Reading a nanobody interface, one swap at a time: a workshop on CobY

The target is a predicted adenosylcobinamide-phosphate guanylyltransferase, CobY, from the TACK group of archaea. The binder is a nanobody, a single antibody domain that reaches its target mainly through three loops, CDR1 to CDR3. Every structure and every binding outcome here is computed; none has been measured.

Target CobY: MNVIIMAGGRGSRLGYLEKPLVEVCGRPMVDGVLRAAAAVEEPILCTSPFVPNVERLYCGSLRCVRGSGDYVSDLGTALEAVGVPALVLPADMPFLDHGIRELRRFVDMALESRAQVITLNVCRHGRCYQPGVSVFRMPSGEWEDIHILWRAALMDVDDPGDLEEARGYCGITEEGRPEG
Starting nanobody: EVQLQASGGGFVQPGGSLRLSCAASGYTSRILGYGWFRQAPGKEREFVSAINLLGGPSTYYADSVKGRFTISRDNSKNTVYLQMNSLRAEDTATYYCAPRGPGPRSSTTGYLDYWGQGTQVTVSS

The predicted pose of the binder on its target:
Amino acid sequence: MNVIIMAGGRGSRLGYLEKPLVEVCGRPMVDGVLRAAAAVEEPILCTSPFVPNVERLYCGSLRCVRGSGDYVSDLGTALEAVGVPALVLPADMPFLDHGIRELRRFVDMALESRAQVITLNVCRHGRCYQPGVSVFRMPSGEWEDIHILWRAALMDVDDPGDLEEARGYCGITEEGRPEG
Amino acid sequence: EVQLQASGGGFVQPGGSLRLSCAASGYTSRILGYGWFRQAPGKEREFVSAINLLGGPSTYYADSVKGRFTISRDNSKNTVYLQMNSLRAEDTATYYCAPRGPGPRSSTTGYLDYWGQGTQVTVSS
Repeated sequence: MNVIIMAGGRGSRLGYLEKPLVEVCGRPMVDGVLRAAAAVEEPILCTSPFVPNVERLYCGSLRCVRGSGDYVSDLGTALEAVGVPALVLPADMPFLDHGIRELRRFVDMALESRAQVITLNVCRHGRCYQPGVSVFRMPSGEWEDIHILWRAALMDVDDPGDLEEARGYCGITEEGRPEG
Repeated sequence: EVQLQASGGGFVQPGGSLRLSCAASGYTSRILGYGWFRQAPGKEREFVSAINLLGGPSTYYADSVKGRFTISRDNSKNTVYLQMNSLRAEDTATYYCAPRGPGPRSSTTGYLDYWGQGTQVTVSS
């Protein structure tokens, strides 16, 4: 299964920074996604002109596909260039490397689906959202939504409130309790 | 997070027309499709129409609305429309939009926060 990380979007809701490089717990958010992706397959990074520093830092060691910065168009281009089946991940799930078990379970369920496009929904307190995790068995077609319960490992960071919440988890982890 | 607001409902006679709008705001860049759903009093929410955005726009309709309803999208405005023609009494419902395409396992309960208030369409003689 191919793995694509969508990292070319503008970070305008976080003050026009390259969002994949925003630090959480002492590392760029994209690093957690890269480590989680490598547990499935060496990822291909989808970039854009809006993320020149992402390209400089990662495209020397990873295959990169450069898009326009428009998510839907760039995803279509990436799927055509890389091929299906593909796991698509966002670049803003800072703790996804702590959710590899959940990610693998989602992939297994998606591969057994009859749908062409399978989308992860993460549900917390009766509310659900789509962090941008999908399996594409085909470039388009019928959709299936798979719902799983929220875990901090599955949070995405979209706005300053999300970033504050994410950094709140660092305090617990960074206290260095070895037995956890 | 994504917020979707349906509007454009109203009171109309059978055979009339209405155009509903669904304005998307918030983090909309990852939305790959939109769906229209409706719920009449005492009934379950049902699928009406959907538009997929990836691989060129493609449209889907429930059998009960095929030929009468048309879904469309304005990419520049993040707005989805439902043109409803030849309206019937059975089309009376609250109409909702959501960031979904059609699928055999699509769930309506997982998008409660996206449903909002909806927009009322009332068709009566």

Residues are counted straight along each chain as shown. In the starting model, CDR1 and CDR2 lean on a greasy patch of the target: L32 packs on Y71, L75, F136 and W143, while L54 packs on V72, L75 and F136. Beside it, R30 forms salt bridges with the target's D92 and D156, although the target's K19, also positive, lies close. Y27 packs on the target's R13 and D158. In CDR3, R100, R105 and D113 pair with the target's D145, E144 and R127. This design is the first baseline. Each round swaps residues in the current baseline, and a swap is carried forward only if the result is predicted to bind better.

Round 1. Q: Following R30M in CDR1 and D113W in CDR3, how does the binder compare with the baseline in its binding to the target? A: It is predicted to bind worse, so the baseline stays. R30 bridges the target's D92 and D156 and bonds to the backbone of P131; D113 bridges the target's R127. The model gives no reliable picture of the new contacts. Methionine and tryptophan carry no charge, so losing those salt bridges is a likely cause, but the two swaps cannot be separated.

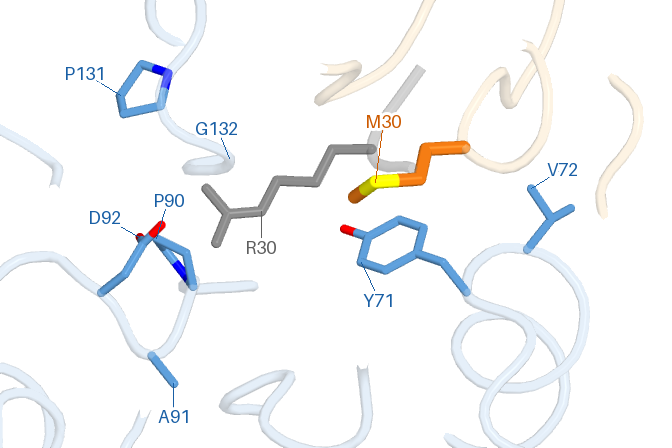
Close-up of R30M, with the old side chain in gray, the new one in orange and target residues including Y71, D92 and P131 in blue. Here and below, any dashes link polar atoms that lie close in one sampled model; the text follows the consensus of the predictions, so the two can differ.

Round 2. Q: Do L54Y in CDR2 and G110Y in CDR3 confer improved recognition of the target? A: No; recognition is predicted to worsen by a wide margin, and the baseline stays. L54 packs on the target's V72, L75 and F136, while G110 has no steady contact. The new pose is too uncertain to read. Tyrosine is bigger and more polar than leucine, so it may suit that greasy spot poorly, though G110Y could share the blame.

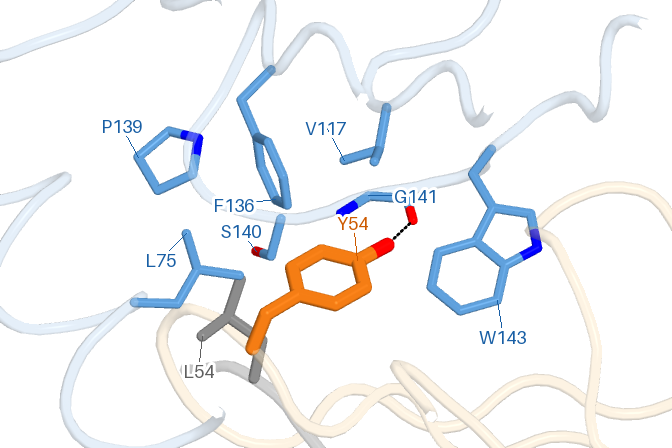
Close-up of L54Y, with target residues including L75, F136 and W143.

Round 3. Q: Which direction does binding move with G101L, S107P, Y111R and Y114M, all in CDR3? A: Sharply downward, by prediction, and the baseline stays. Before the swaps, G101 sits near the target's W143, S107 near D145 and H147, and Y114 near C128, Y129 and Q130, all lightly; Y111 has no steady contact. No dependable pose replaces this. Added bulk at G101 may contribute, but four swaps at once leave the cause open.

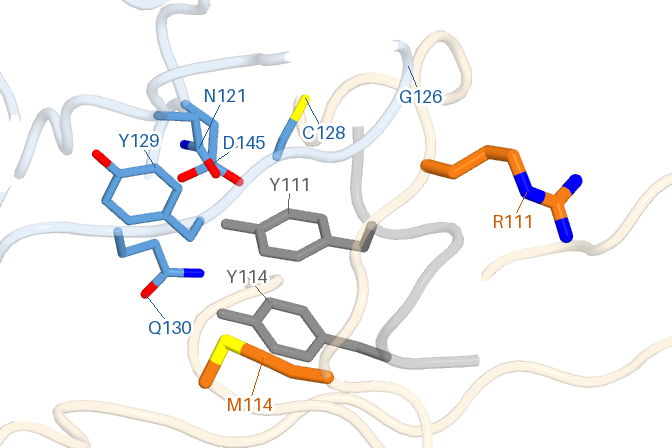
Close-up of Y111R and Y114M, with target residues including C128, Q130 and D145.

Round 4. Q: Does the variant with S29D in CDR1, L54V in CDR2, and P102A and D113E in CDR3 retain less affinity for the target than the baseline? A: No, it is predicted to hold more, and it becomes the new baseline. V54 still packs on the target's L75 and F136 but lets go of V72. D29 stays near Y71 and V72, and A102 near W143. E113 loses the bridge to R127, and R30 loses its bridge to D156. Meanwhile the binder's Y60 now packs on the target's G141 and E142. Valine is smaller than leucine but still greasy, which probably helps it keep its place; the contacts do not show which swap brings the gain.

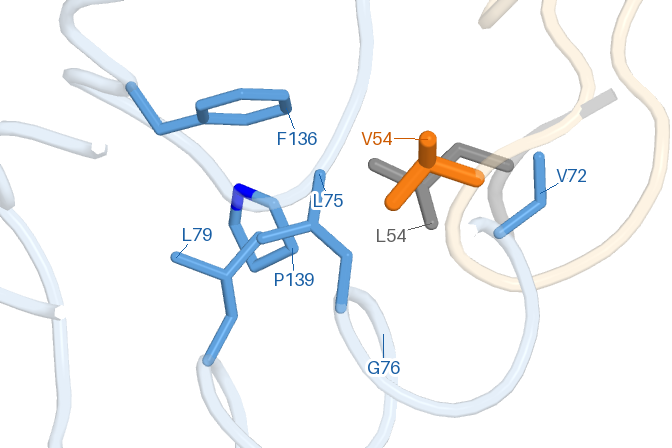
Close-up of L54V, with target residues including V72, L75 and F136.

Round 5. Q: Following Y27R in CDR1 and G101F in CDR3, how does the binder compare with the baseline? A: It is predicted to bind worse, so the baseline stays. Y27 packs on the target's R13 and D158; R27 instead sits close to R13. F101 moves from W143 to the neighborhood of T119 and Q130, the whole pose shifts, and Y60 loses E142. Two positive charges side by side repel, a likely part of the cost.

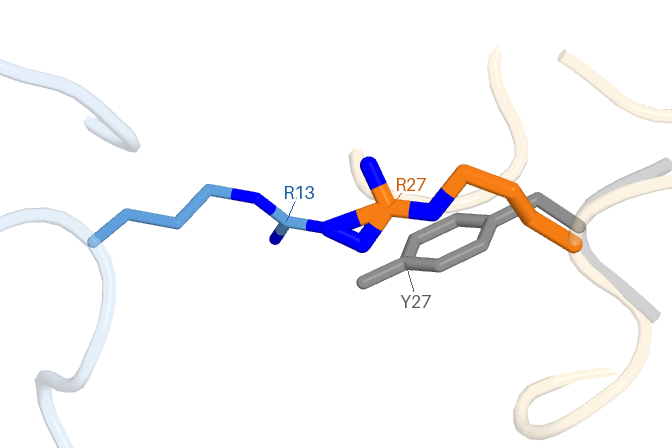
Close-up of Y27R, the old binder laid onto the new pose, with the target's R13.

Round 6. Q: Do R30K in CDR1 and P99V in CDR3 confer improved recognition? A: No, recognition is predicted to worsen, and the baseline stays. R30 bridges the target's D92, bonds to the backbone of P131 and packs on Y71; K30 keeps only the packing. V99 loses a light touch on Q130. The pose shifts: Y60 gains a hydrogen bond to the target's S140, but L32 loses F136. Lysine is positive too, so charge alone does not seem to do arginine's job here.

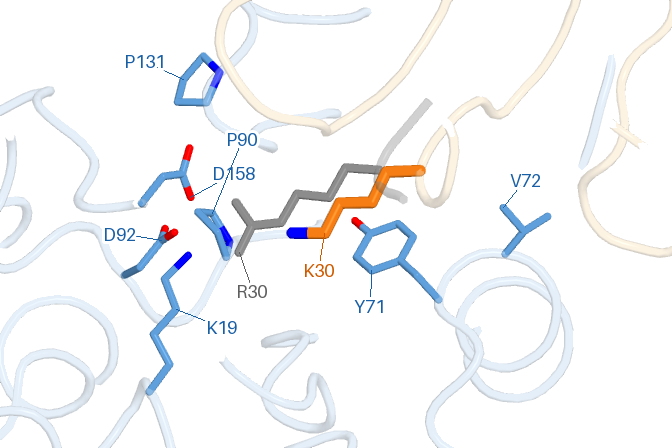
Close-up of R30K, with target residues including Y71, D92 and P131.

Round 7. Q: Which direction does binding move with D29A in CDR1 and A102S in CDR3? A: Downward, by prediction, and the baseline stays. D29 sits lightly near the target's Y71 and V72, and A29 near Y71 alone. Residue 102 stays near W143 either way. Such small changes do not explain the drop.

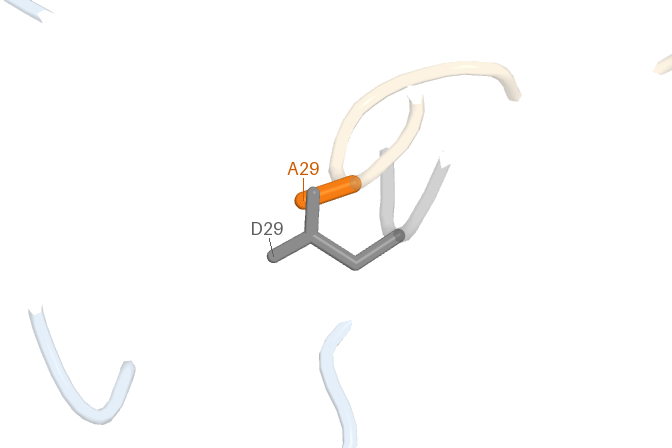
Close-up of D29A, with no target residue close enough to be drawn.

Round 8. Q: Does the variant with P104I and S106Y, both in CDR3, retain less affinity than the baseline? A: No, it is predicted to hold more, and it becomes the new baseline. P104 and S106 touch the target only lightly. I104 packs on the target's Q130 and pairs with it backbone to backbone. Y106 does the same with C128 and also hydrogen-bonds to N121 and H147. As the pose shifts, R30 loses its bridge to D92, yet A102 now packs on Y71. Tyrosine offers both an aromatic ring and a polar hydroxyl, which probably helps at 106, though I104 arrives with it.

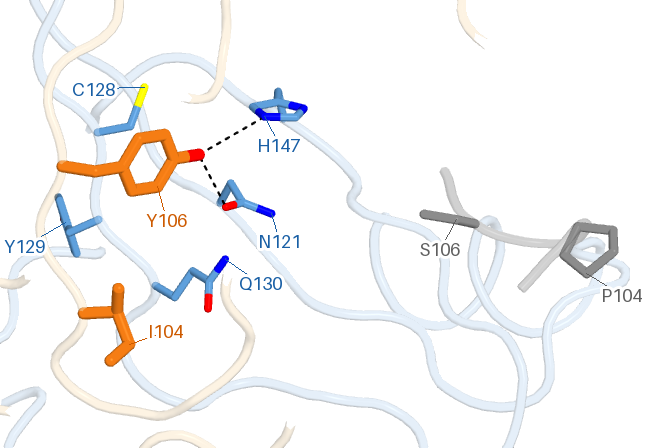
Close-up of S106Y and P104I, the old binder laid onto the new pose, with target residues including N121, C128, Q130 and H147.

Round 9. Q: Following G35V in CDR1 and G101T in CDR3, how does the binder compare with the baseline? A: It is predicted to bind worse, so the baseline stays. Locally the contacts grow: V35 packs on the target's W143, and T101 adds a hydrogen bond to Q130 while keeping the one from its backbone. Elsewhere L32 loses V72, and I104 no longer packs on Q130. Both swaps add bulk to a glycine, which may disturb these neighbors.

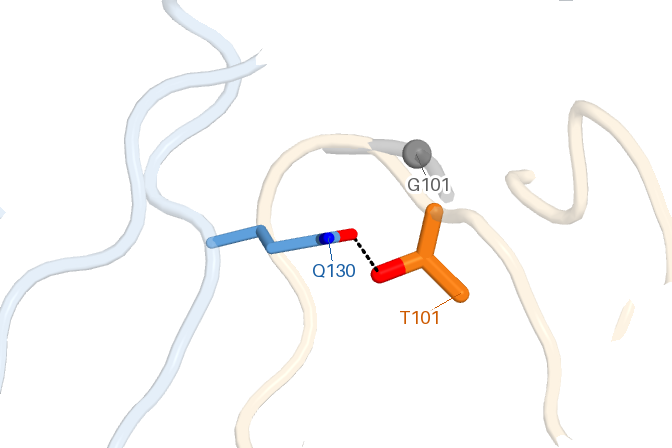
Close-up of G101T, with the target's Q130.

Round 10. Q: Do S58N in CDR2 and Y114R in CDR3 confer improved recognition? A: No; recognition is predicted to be about the same, and the baseline stays. S58 hydrogen-bonds to the target's S140, while N58 only packs on it. Y114 has no steady contact, while R114 forms a salt bridge with D145. The gain of a charge pair and the loss of a hydrogen bond may roughly cancel.

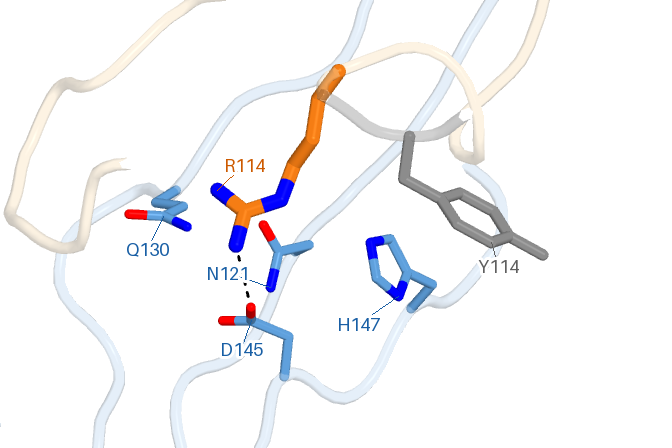
Close-up of Y114R, with target residues including Q130, D145 and H147.

Round 11. Q: Which direction does binding move with Y34N in CDR1 and V54A in CDR2? A: Downward, by prediction, and the baseline stays. Y34 lightly touches the target's W143; N34 has no steady contact. A54 still packs on L75, as V54 does. Alanine is smaller than valine and probably covers less of the greasy patch, but Y34N may matter as much.

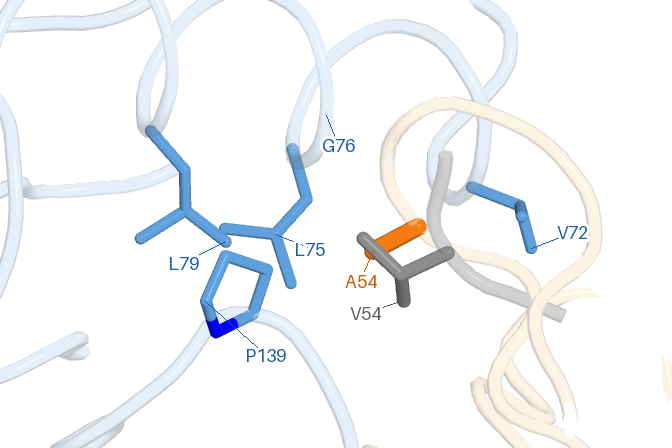
Close-up of V54A, with target residues including V72, L75 and L79.

Round 12. Q: Does the variant with G33Q in CDR1 and E113A in CDR3 retain less affinity than the baseline? A: No, it is predicted to hold more, and it becomes the new baseline. G33 only brushes the target's W143, while Q33 packs on it. Residue 113 has no steady contact before or after. Glutamine has a side chain to lay against the tryptophan and glycine has none, a plausible source of the gain, though E113A is not ruled out.

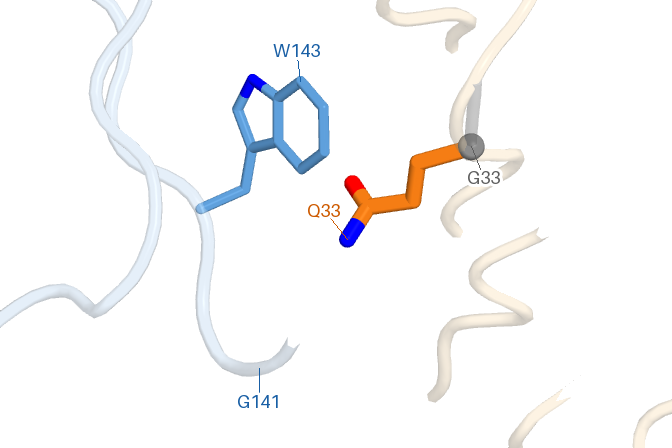
Close-up of G33Q, with the target's G141 and W143.

Round 13. Q: Following Q33G in CDR1 and Y111E in CDR3, how does the binder compare with the baseline? A: It is predicted to bind worse, so the baseline stays. G33 falls back to a light touch on the target's W143, L32 stops packing there, and R30 loses its salt bridge with D158. Residue 111 makes no steady contact either way. The result fits a useful role for the larger Q33, without excluding harm from Y111E.

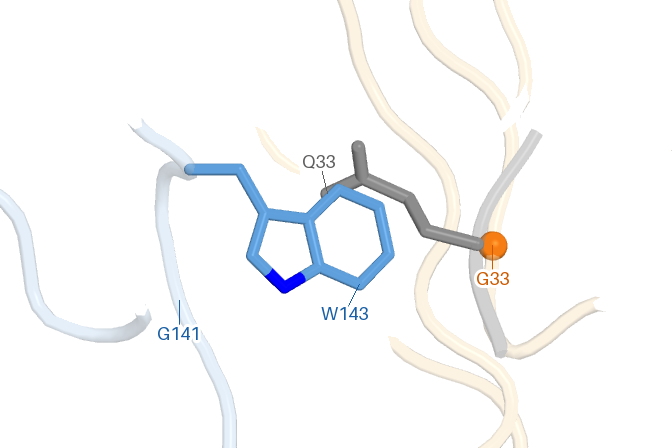
Close-up of Q33G, with the target's G141 and W143.

Round 14. Q: Do T109D and Y111G, both in CDR3, confer improved recognition? A: Yes, recognition is predicted to improve, and this variant becomes the new baseline. Neither position has a steady contact with the target before or after, so the contacts leave the gain unexplained.

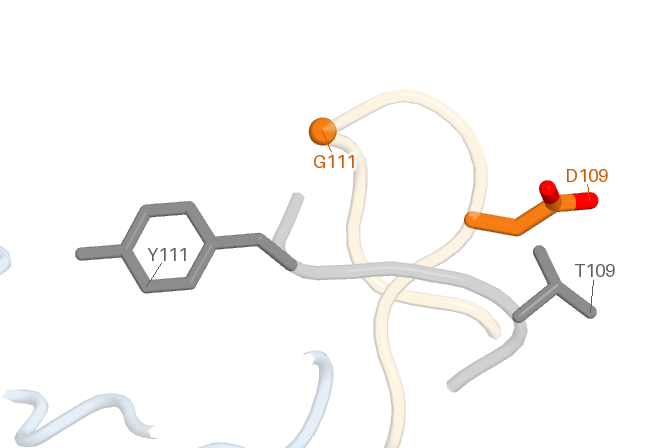
Close-up of Y111G and T109D, the old binder laid onto the new pose, with no target residue close enough to be drawn.

Round 15. Q: Which direction does binding move with L32Y in CDR1 and G101N in CDR3? A: Sharply downward, by prediction, and the baseline stays. L32 packs on the target's Y71, V72, L75 and W143; Y32 keeps V72 and L75, gains F136 and loses the other two. N101 keeps its backbone hydrogen bond to Q130. R30 loses its bridge to D158, and Y60 its hydrogen bond to the backbone of G141. Tyrosine's extra size and polarity probably suit this greasy site less well than leucine.

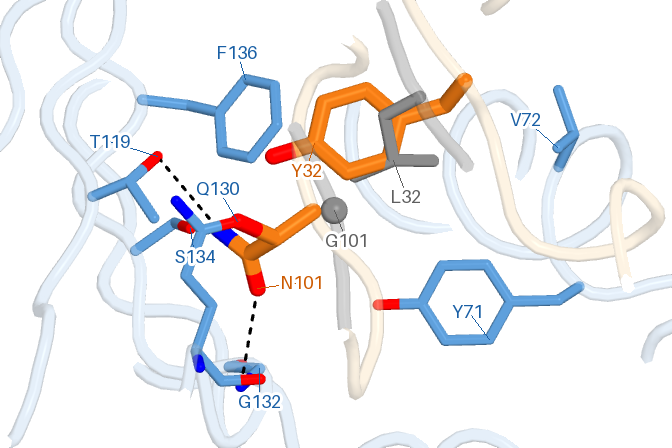
Close-up of L32Y and G101N, with target residues including Y71, V72, Q130 and F136.

Round 16. Q: Does the variant with L32I in CDR1 and P99V in CDR3 retain less affinity than the baseline? A: Yes, it is predicted to retain less, and the baseline stays. I32 keeps the target's Y71, L75 and W143 but loses V72. V99 still sits lightly near Q130. Again R30 loses D158 and Y60 loses the backbone of G141. Isoleucine is as greasy as leucine but differently shaped, so fit may matter here as well as greasiness.

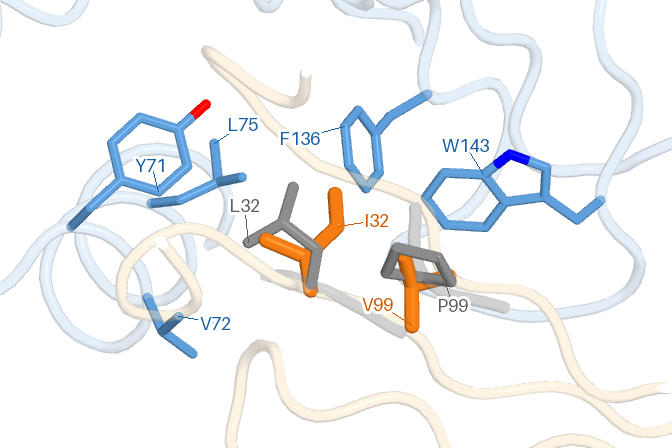
Close-up of L32I and P99V, with target residues including Y71, V72, L75 and W143.

Round 17. Q: Following D29S in CDR1 and A102P, I104V and Y106S in CDR3, how does the binder compare with the baseline? A: It is predicted to bind worse, so the baseline stays. V104 keeps the contacts of I104 with the target's Q130, and P102 still packs on Y71. S106 keeps its backbone pairing with C128 but loses the packing there and the hydrogen bonds to N121 and H147. Y27 also loses R13. Serine is much smaller than tyrosine and has no ring, a likely part of the loss among four swaps.

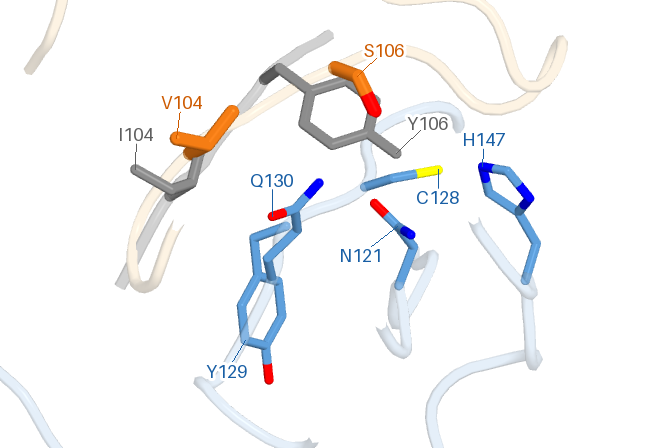
Close-up of Y106S and I104V, with target residues including N121, C128, Q130 and H147.

The overall best is therefore the baseline set in round 14, predicted to bind far better than the starting design. It differs from the start by S29D, G33Q, L54V, P102A, P104I, S106Y, T109D, Y111G and D113A.

Final nanobody: EVQLQASGGGFVQPGGSLRLSCAASGYTDRILQYGWFRQAPGKEREFVSAINLVGGPSTYYADSVKGRFTISRDNSKNTVYLQMNSLRAEDTATYYCAPRGAGIRYSTDGGLAYWGQGTQVTVSS

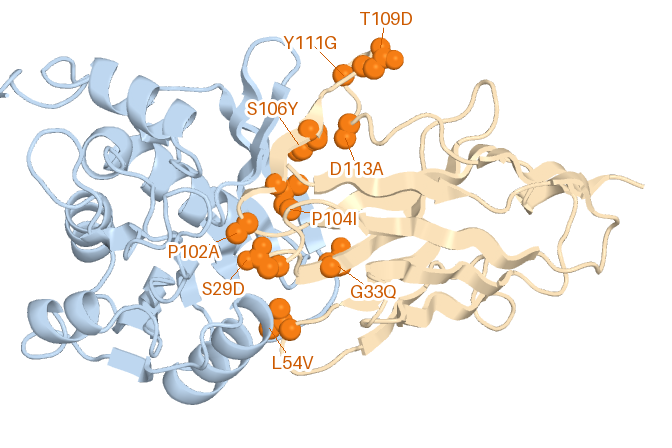
The whole final complex, target in pale blue and binder in pale orange, with the side chains that differ from the start as orange spheres.

What does this target want from a binder? The predictions favor a greasy CDR1 and CDR2 surface against Y71, V72, L75 and W143: leucine at 32, where tyrosine and isoleucine both fare worse, and a mid-sized greasy residue at 54, where valine is kept while tyrosine and alanine fall behind. They favor glutamine at 33, beside W143. At 30 they favor arginine, which reaches D92 and D158 in the final model; methionine and lysine both do worse. At 27, tyrosine looks safer than a positive charge near R13.

In CDR3, the predictions favor tyrosine at 106, facing N121, C128 and H147, and a greasy residue at 104 beside Q130. R100 and R105 meet the acids D145, D156, D158 and D162 in the final model, but neither was ever swapped, so their value is only inferred. Glycine at 101 is best left alone: leucine, phenylalanine, threonine and asparagine all come with losses there. Most swaps were made in company, so these are leanings rather than proofs, and the gains with D29, D109 and G111 remain unexplained by contacts.